A surface rich in aromatic and other nonpolar side chains poses a problem of fit: a binder must cover those groups closely while leaving no polar atom buried without a partner. The site here, on a biofilm formation protein from Thermus, is such a surface, spread over strands and loops. The binder is a helical miniprotein of 63 residues. All structures and binding changes described here are computed, not measured.

Target sequence: MKKVLWGLLGIAALSFGFGQSPGIGFYSGYPTYIGLQYQSANLRLGAGFGFFGIAGDAALILAKTSLPGYSSMGMSWYYGLGLGASVAFGGTVFGVYPHGLVGVEIQLPDPAINPYLEGQLGAHVLFPTPIFGPYFAGRVGVILR

Starting binder: SDDAMVEMYSRDFPGEAGRVIMRLLIAEYSSYARKAREAGAPESTIRFFEMPVDVSRRTLALI

Predicted starting complex, target first:
């Protein structure tokens, strides 16, 4: 659908126009064993290896606020929405997991490094069976800008 | 292979954080195997979900 394509271009343009310098990073946790990520403005893209498959996700950070009493340390908390997809090793199972997220990050200035800790909660749909269930994740990572 | 996964995960995820992760994997994939069986999925699909349970249990026993 052409309207969906235009909507995506608009979101990307807004993200680019209001964002900080792009950053590349790494993350680990549950269910992702290790991954690489890219963040520009409030859009974050990730891809990596889970314990029993490969997965990628896109997250939109909706708000980020300095932690009261810790703002001089560069600490902020944030929340957002995400959508992930996974393929199990062997290629026979595909998953989709819309989710919300909340996290805390540190914004170090020189070098520009953003360590973070994040929790995710949502729904998980596995195909082709299908199977429905809750999705939850914990993620630690770092963004290098 | 399964043995390689057990070795790698037990090496890379020791301690309480690793125990939490392995217990979550066991719960998650046991639930998938059970739901697949209830939905009448092929036995090969059910066994596919049971392999992660086995690997995660074996890893948990080592850490």
């Amino acid at each position: 659908m052409k309207k969906v394509l235009w909507g995506l271009l608009g979101i990307a343009a807004l993200s680019f126009g209001f964002g900080q310098s792009p950053g590349i990073g790494f993350y680990s946790g549950y269910p992702t064993y290790i991954g690489l990520q890219y963040q520009s403005a409030n859009l974050r893209l990730g891809a990596g290896f889970g314990f029993f498959g490969i997965a990628g996700d896109a997250a939109l950070i909706l708000a980020k606020t300095s932690l009261p009493g810790y703002s001089s340390m560069g600490m902020s908390w944030y929340y957002g929405l995400g959508l992930g997809a996974s393929v199990a090793f062997g290629g026979t199972v595909f998953g989709v997991y819309p989710h919300g997220l909340v996290g805390v990050e540190i914004q170090l200035p020189d070098p520009a490094i953003n360590p973070y800790l994040e929790g995710q909660l949502g729904a998980h749909v596995l195909f082709p069976t299908p199977i429905f269930g809750p999705y939850f994740a914990g993620r630690v990572g770092v963004i290098l800008r | 292979s399964d043995d390689a996964m057990v070795e790698m995960y037990s090496r890379d995820f020791p301690g309480e954080a690793g125990r939490v992760i392995m217990r979550l994997l066991i719960a998650e994939y046991s639930s998938y195997a059970r739901k697949a069986r209830e939905a009448g999925a092929p036995e090969s699909t059910i066994r596919f979900f049971e392999m992660p349970v086995d690997v995660s249990r074996r890893t948990l026993a080592l850490i």

At the start, binder Met5 and Tyr9 in helix 1, the loop residue Phe13, and the early part of helix 2 cover an aromatic patch formed by target Tyr30, Tyr33, Phe51 and Phe52. Farther along helix 2, Tyr32 and Lys35 reach the region around target His124 and Ile131. Helix 3 meets target Val93 through Phe48 and Phe49, and target Phe52 through Met51, Pro52 and Val55. Each mutant is made from, and compared with, the best design so far, called the reference. Substitutions always refer to the binder.

F48S, in helix 3, is predicted to be advantageous. Phe48 lies against target Ala88, Phe89 and Val93, whereas serine gives up that packing and hydrogen-bonds to target Thr92. A small polar group plausibly fits here more easily than a rigid ring. Elsewhere, binder Glu28 settles against target Tyr30 and binder Ala41 against target Thr129. This mutant becomes the reference.

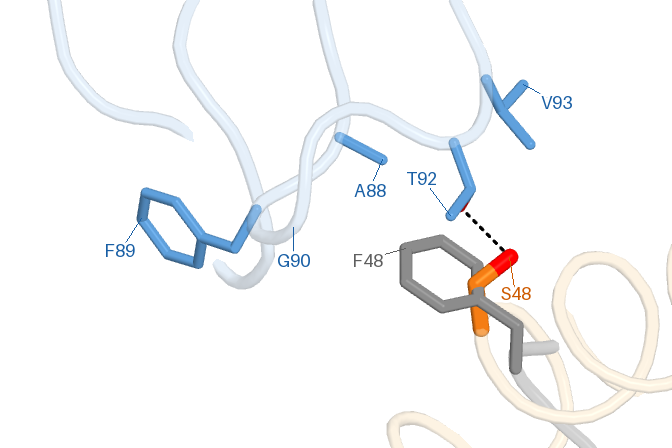
F48S near target Ala88, Phe89, Thr92 and Val93, with the old side chain gray, the new one orange and target residues blue. Only one of the repeated predictions is pictured each time, with dashes for its possible hydrogen bonds; the description keeps to bonds found in a majority of the models.

With L25I, in helix 2, computed binding goes down. Isoleucine touches target Tyr30, Phe51 and Phe52 just as leucine does, but binder Glu28 loses its packing against target Tyr30, and binder Tyr29 against target Phe52. Isoleucine branches closer to the backbone, which may unsettle these neighbors.

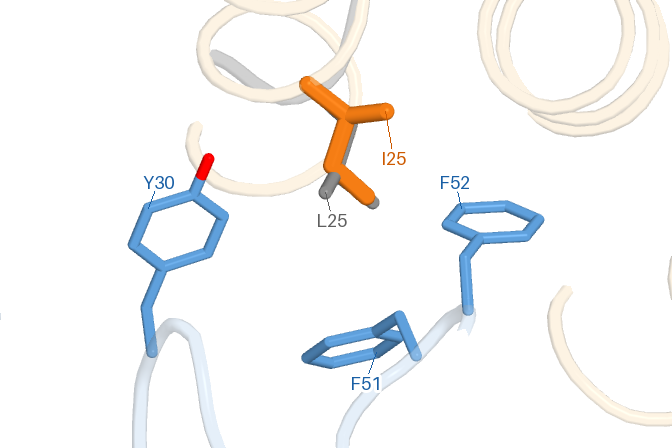
L25I among target Tyr30, Phe51 and Phe52.

A36D, also in helix 2, is predicted to be tolerated, with little change either way. Alanine only grazes target Ile131, while aspartate rests on target Thr129 and hydrogen-bonds to it. However, binder Ala41 loses Thr129, and binder Tyr32 trades its hydrogen bond to target His124 for simple packing. Gains and losses appear to cancel, and the substitution is not kept.

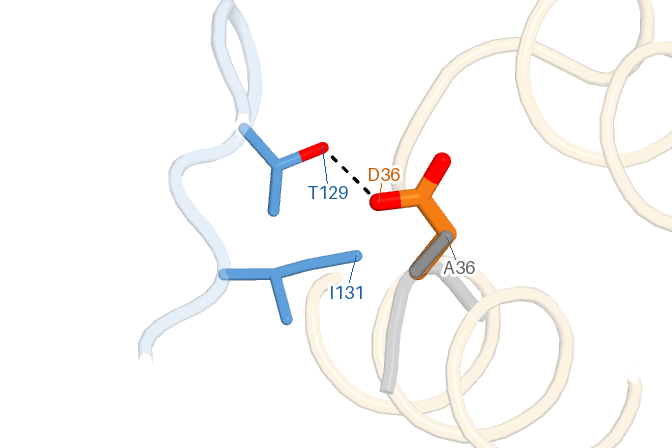
A36D beside target Thr129 and Ile131.

The double mutant Y9W and L25I scores far below the reference. It cannot be placed reliably on the target, so its contacts are unknown. In the reference, binder Tyr9 touches target Tyr33, Phe51 and Phe52 and hydrogen-bonds to the Phe51 backbone. Tryptophan is larger and lacks the hydroxyl. Since L25I alone costs less, Y9W probably adds harm, at least in this combination.

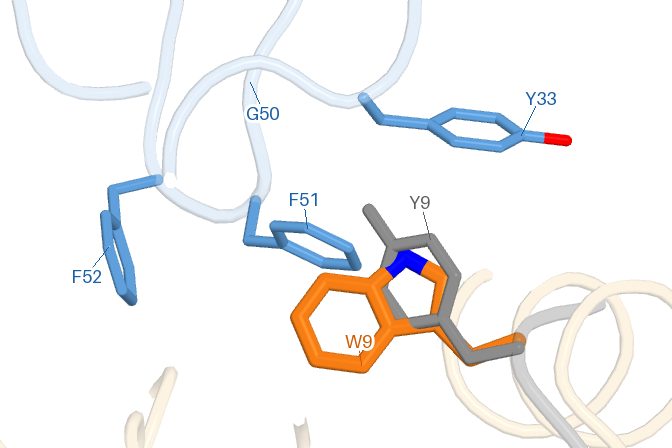
Y9W with target Tyr33, Gly50, Phe51 and Phe52.

F49S, in helix 3, is computed to be unfavorable. Phe49 covers target Val93, Leu126 and Ile131, a nonpolar cluster well suited to a ring, and serine makes no lasting contact with the target. The hydrogen bonds from binder Tyr32 to target His124 and from binder Lys35 to the backbone of target Phe132 also disappear, suggesting that the ring helps hold helix 2 in position.

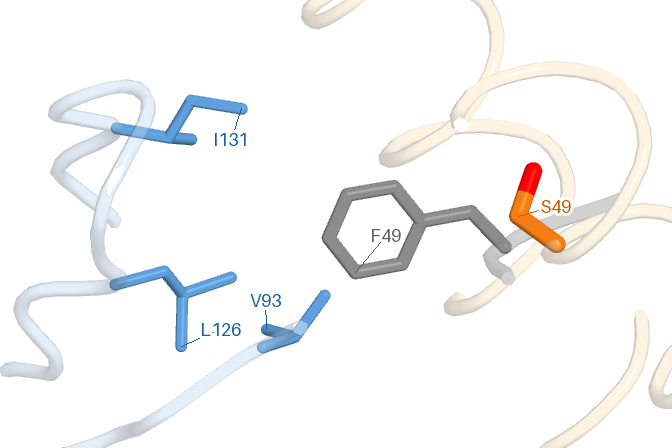
F49S facing target Val93, Leu126 and Ile131.

Together, E28Q in helix 2 and A41I in the following loop are predicted to be severely damaging. No dependable bound arrangement emerges. In the reference, Glu28 lies against target Tyr30 and hydrogen-bonds to it, and Ala41 touches target Thr129. Losing the charge could weaken that bond, or isoleucine could crowd the loop, but the two effects cannot be separated.

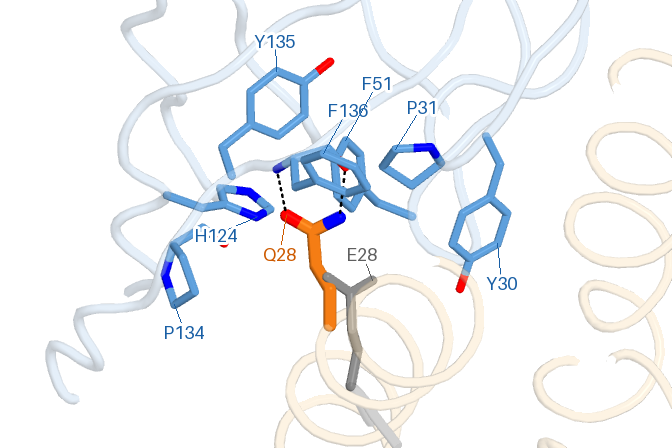
E28Q amid target residues including Tyr30, Phe51, His124 and Phe136.

Computed binding drops sharply with S48Y. Serine hydrogen-bonds to target Thr92, but the tyrosine mutant's placement is too uncertain to read contacts from. Both phenylalanine and tyrosine fare worse than serine at this helix 3 position, so a bulky ring seems unwelcome even when it carries a hydroxyl.

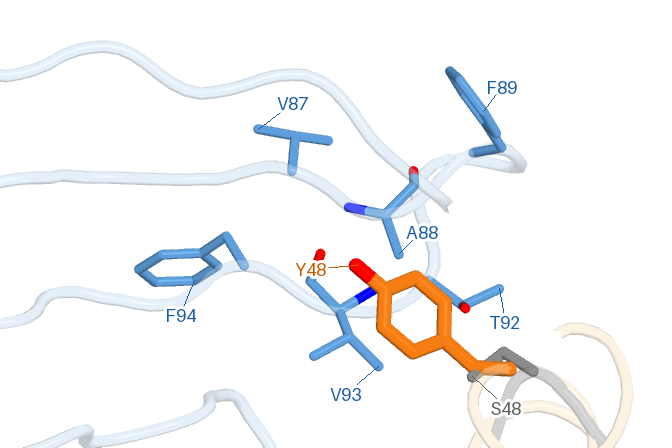
S48Y laid onto the earlier design's pose, near target Ala88, Phe89, Thr92 and Val93.

F13L, in the loop after helix 1, scores about level with the reference. Leucine keeps the contacts with target Tyr33 and Phe51, although binder Tyr9 loses touch with target Phe52. Nonpolar bulk thus seems sufficient here, aromatic or not. The reference retains Phe13.

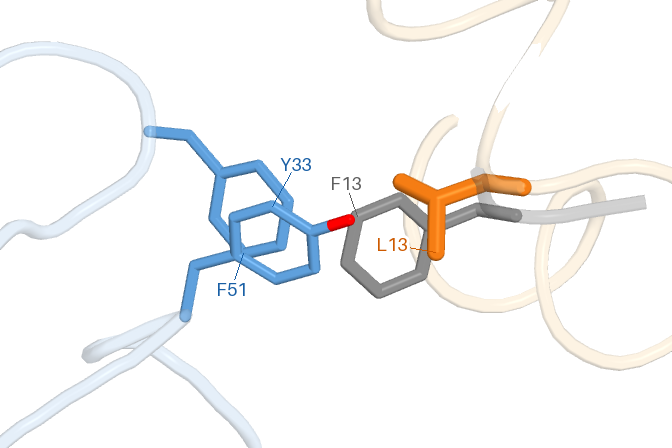
F13L next to target Tyr33 and Phe51.

The L25M mutant is predicted to bind worse. Methionine still reaches target Tyr30, Phe51 and Phe52, and binder Met8 and Asp12 even gain contact with target Tyr33, but binder Glu28 again stops packing against target Tyr30. The contacts alone do not settle the cause. With both isoleucine and methionine falling short, leucine's particular shape probably matters among these rings.

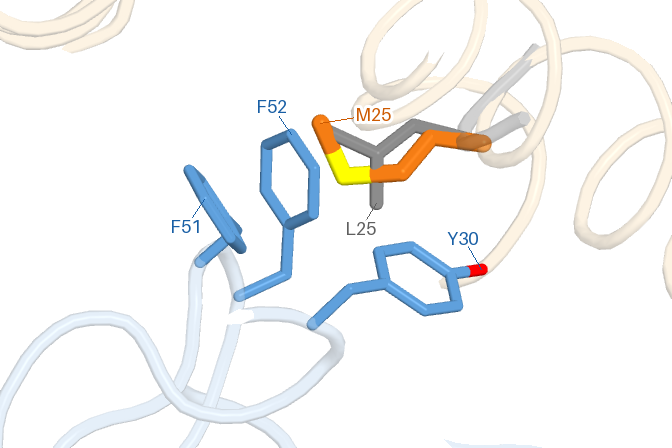
L25M among target Tyr30, Phe51 and Phe52.

S48K leaves computed binding essentially unchanged. Lysine preserves the hydrogen bond to target Thr92 and leans on target Phe89, as binder Phe49 and Met51 now do too. Binder Tyr32 adds packing against target His124, while binder Glu28 and Ala41 lose theirs against target Tyr30 and Thr129. Position 48 apparently accepts a long, flexible side chain more readily than a ring. Serine stays.

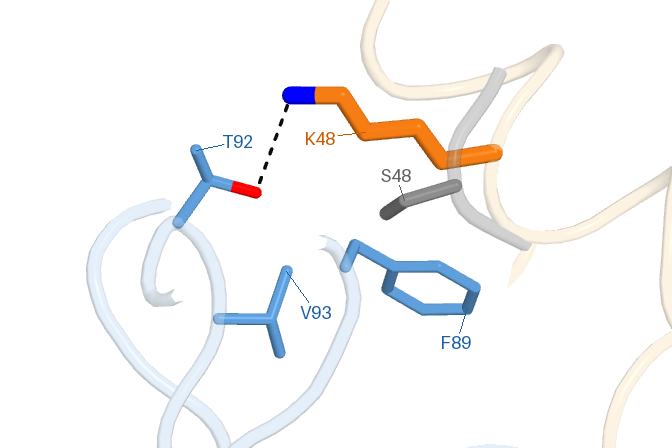
S48K near target Phe89, Thr92 and Val93.

P52V, in helix 3, is predicted to be damaging. Valine, like proline, touches target Phe52, but binder Tyr29 loses its contact with that ring. The branched side chain may take up room that Tyr29 and the ring need to come together.

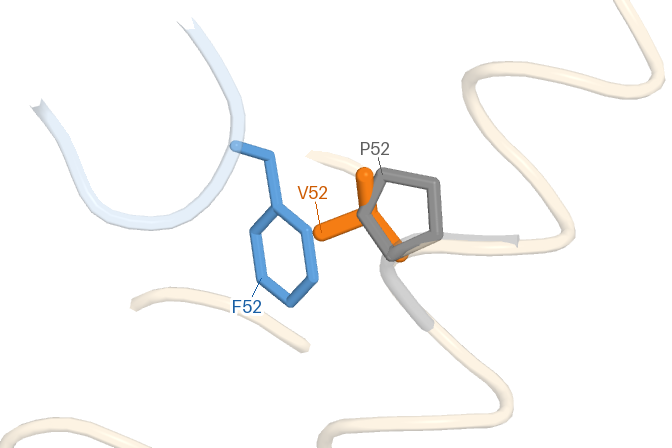
P52V beside target Phe52.

F49I scores below the reference. Where phenylalanine sits firmly on target Val93, Leu126 and Ile131, isoleucine only brushes Val93 and Ile131. Taken with F49S, this suggests that being nonpolar is not enough, and that the position needs the reach and breadth of the ring.

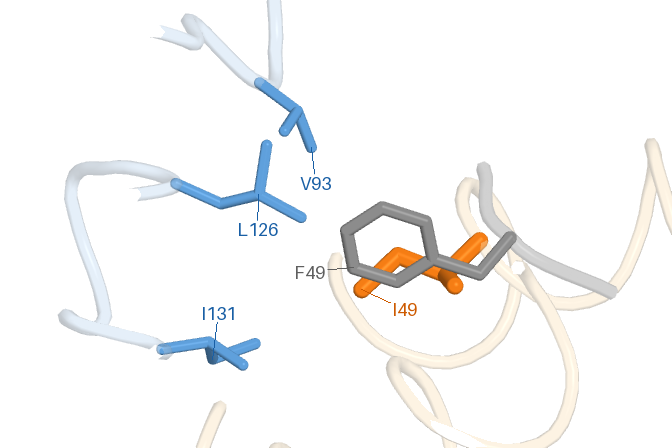
F49I facing target Val93, Leu126 and Ile131.

V55Y, farther along helix 3, is computed to be strongly unfavorable. Valine is one of the binder side chains gathered around target Phe52, and the mutant yields no trustworthy complex to compare. A much larger residue may overfill this space.

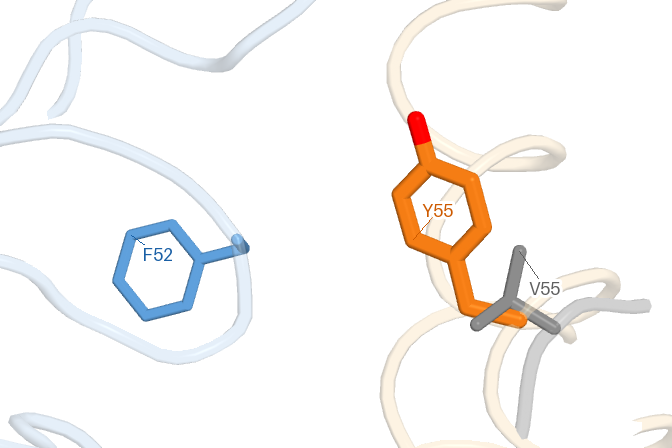
V55Y beside target Phe52.

With Y32W, in helix 2, computed binding goes up. In the reference, tyrosine hydrogen-bonds to target His124 and touches target Leu126. Tryptophan forgoes the bond but spreads across target His124, Leu126, Ile131, Phe132 and Gly133. Its broad indole likely covers enough of these strands to outweigh the lost polar interaction. The new reference carries both F48S and Y32W.

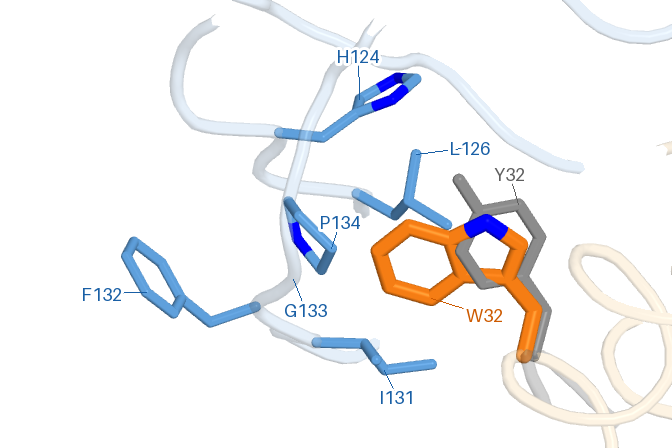
Y32W with target His124, Leu126, Ile131, Phe132 and Gly133.

The mutant combining Y9R and E28V is predicted to bind far worse. Its position on the target is unresolved. Arginine replaces the ring that sits in the aromatic patch and bonds to the backbone of target Phe51. Valine removes a glutamate that hydrogen-bonds to target Tyr30 and now packs against both Tyr30 and Phe136. Either loss could be responsible, or both.

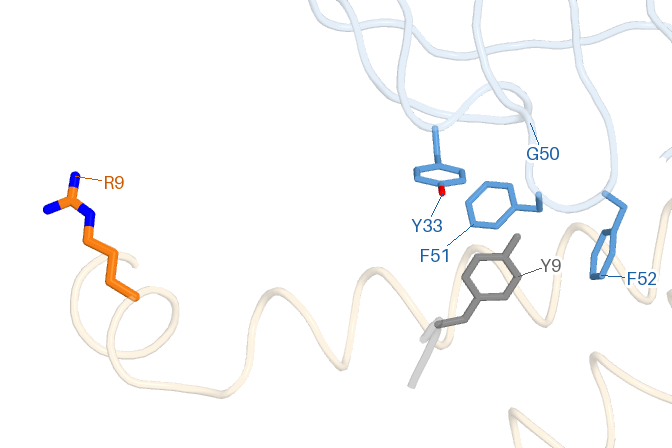
Y9R laid onto the earlier design's pose, with target Tyr33, Gly50, Phe51 and Phe52.

Pairing A41N with P52A is computed to be favorable. In the loop, asparagine keeps alanine's contact with target Thr129 and adds a hydrogen bond to its backbone. In helix 3, Ala52 touches target Phe89 as well as the Phe52 that proline met, and binder Tyr29, Ser48 and Phe49 also close in on Phe89. In exchange, Ser48 loses its bond to target Thr92, and binder Tyr9 parts from target Tyr33 and Phe52. The gain may come from the new hydrogen bond, the closer packing around Phe89, or both, so neither substitution can be credited alone. Both are carried forward.

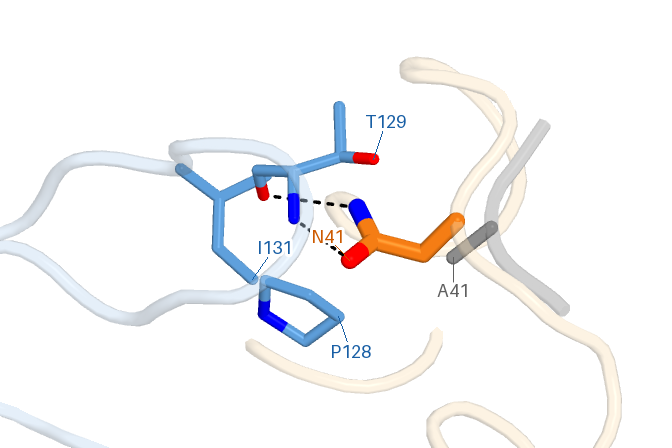
A41N near target Pro128, Thr129 and Ile131.

The best design overall carries Y32W, A41N, F48S and P52A. It is predicted to bind far better than the starting binder, and its interface is modelled with confidence.

Final binder: SDDAMVEMYSRDFPGEAGRVIMRLLIAEYSSWARKAREAGNPESTIRSFEMAVDVSRRTLALI

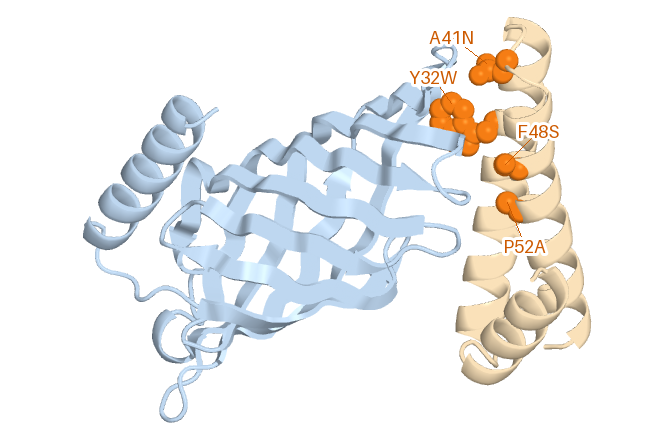
The whole final complex, with the target pale blue, the binder pale orange and side chains that differ from the start as orange spheres.

The predictions favor a binder that matches each nonpolar region of this target with the right shape. Over target Leu126 and Ile131, they favor large aromatics, with tryptophan at binder position 32 and phenylalanine at 49. Against target Tyr30, Phe51 and Phe52, they favor leucine at 25 and a compact valine at 55, while position 13 takes phenylalanine or leucine. Binder Tyr9 and Glu28 supply hydrogen bonds within that patch and look worth keeping, although the evidence comes only from double mutants. Position 48 suits a small or flexible polar side chain, and asparagine at 41 with alanine at 52 is favored as a pair.

The predictions argue against aromatic rings at binder position 48, tyrosine at 55, valine at 52, smaller side chains at 49, and even the conservative isoleucine or methionine at 25. Added bulk appears to help where the target offers a surface to cover, provided that neighboring residues keep their fit.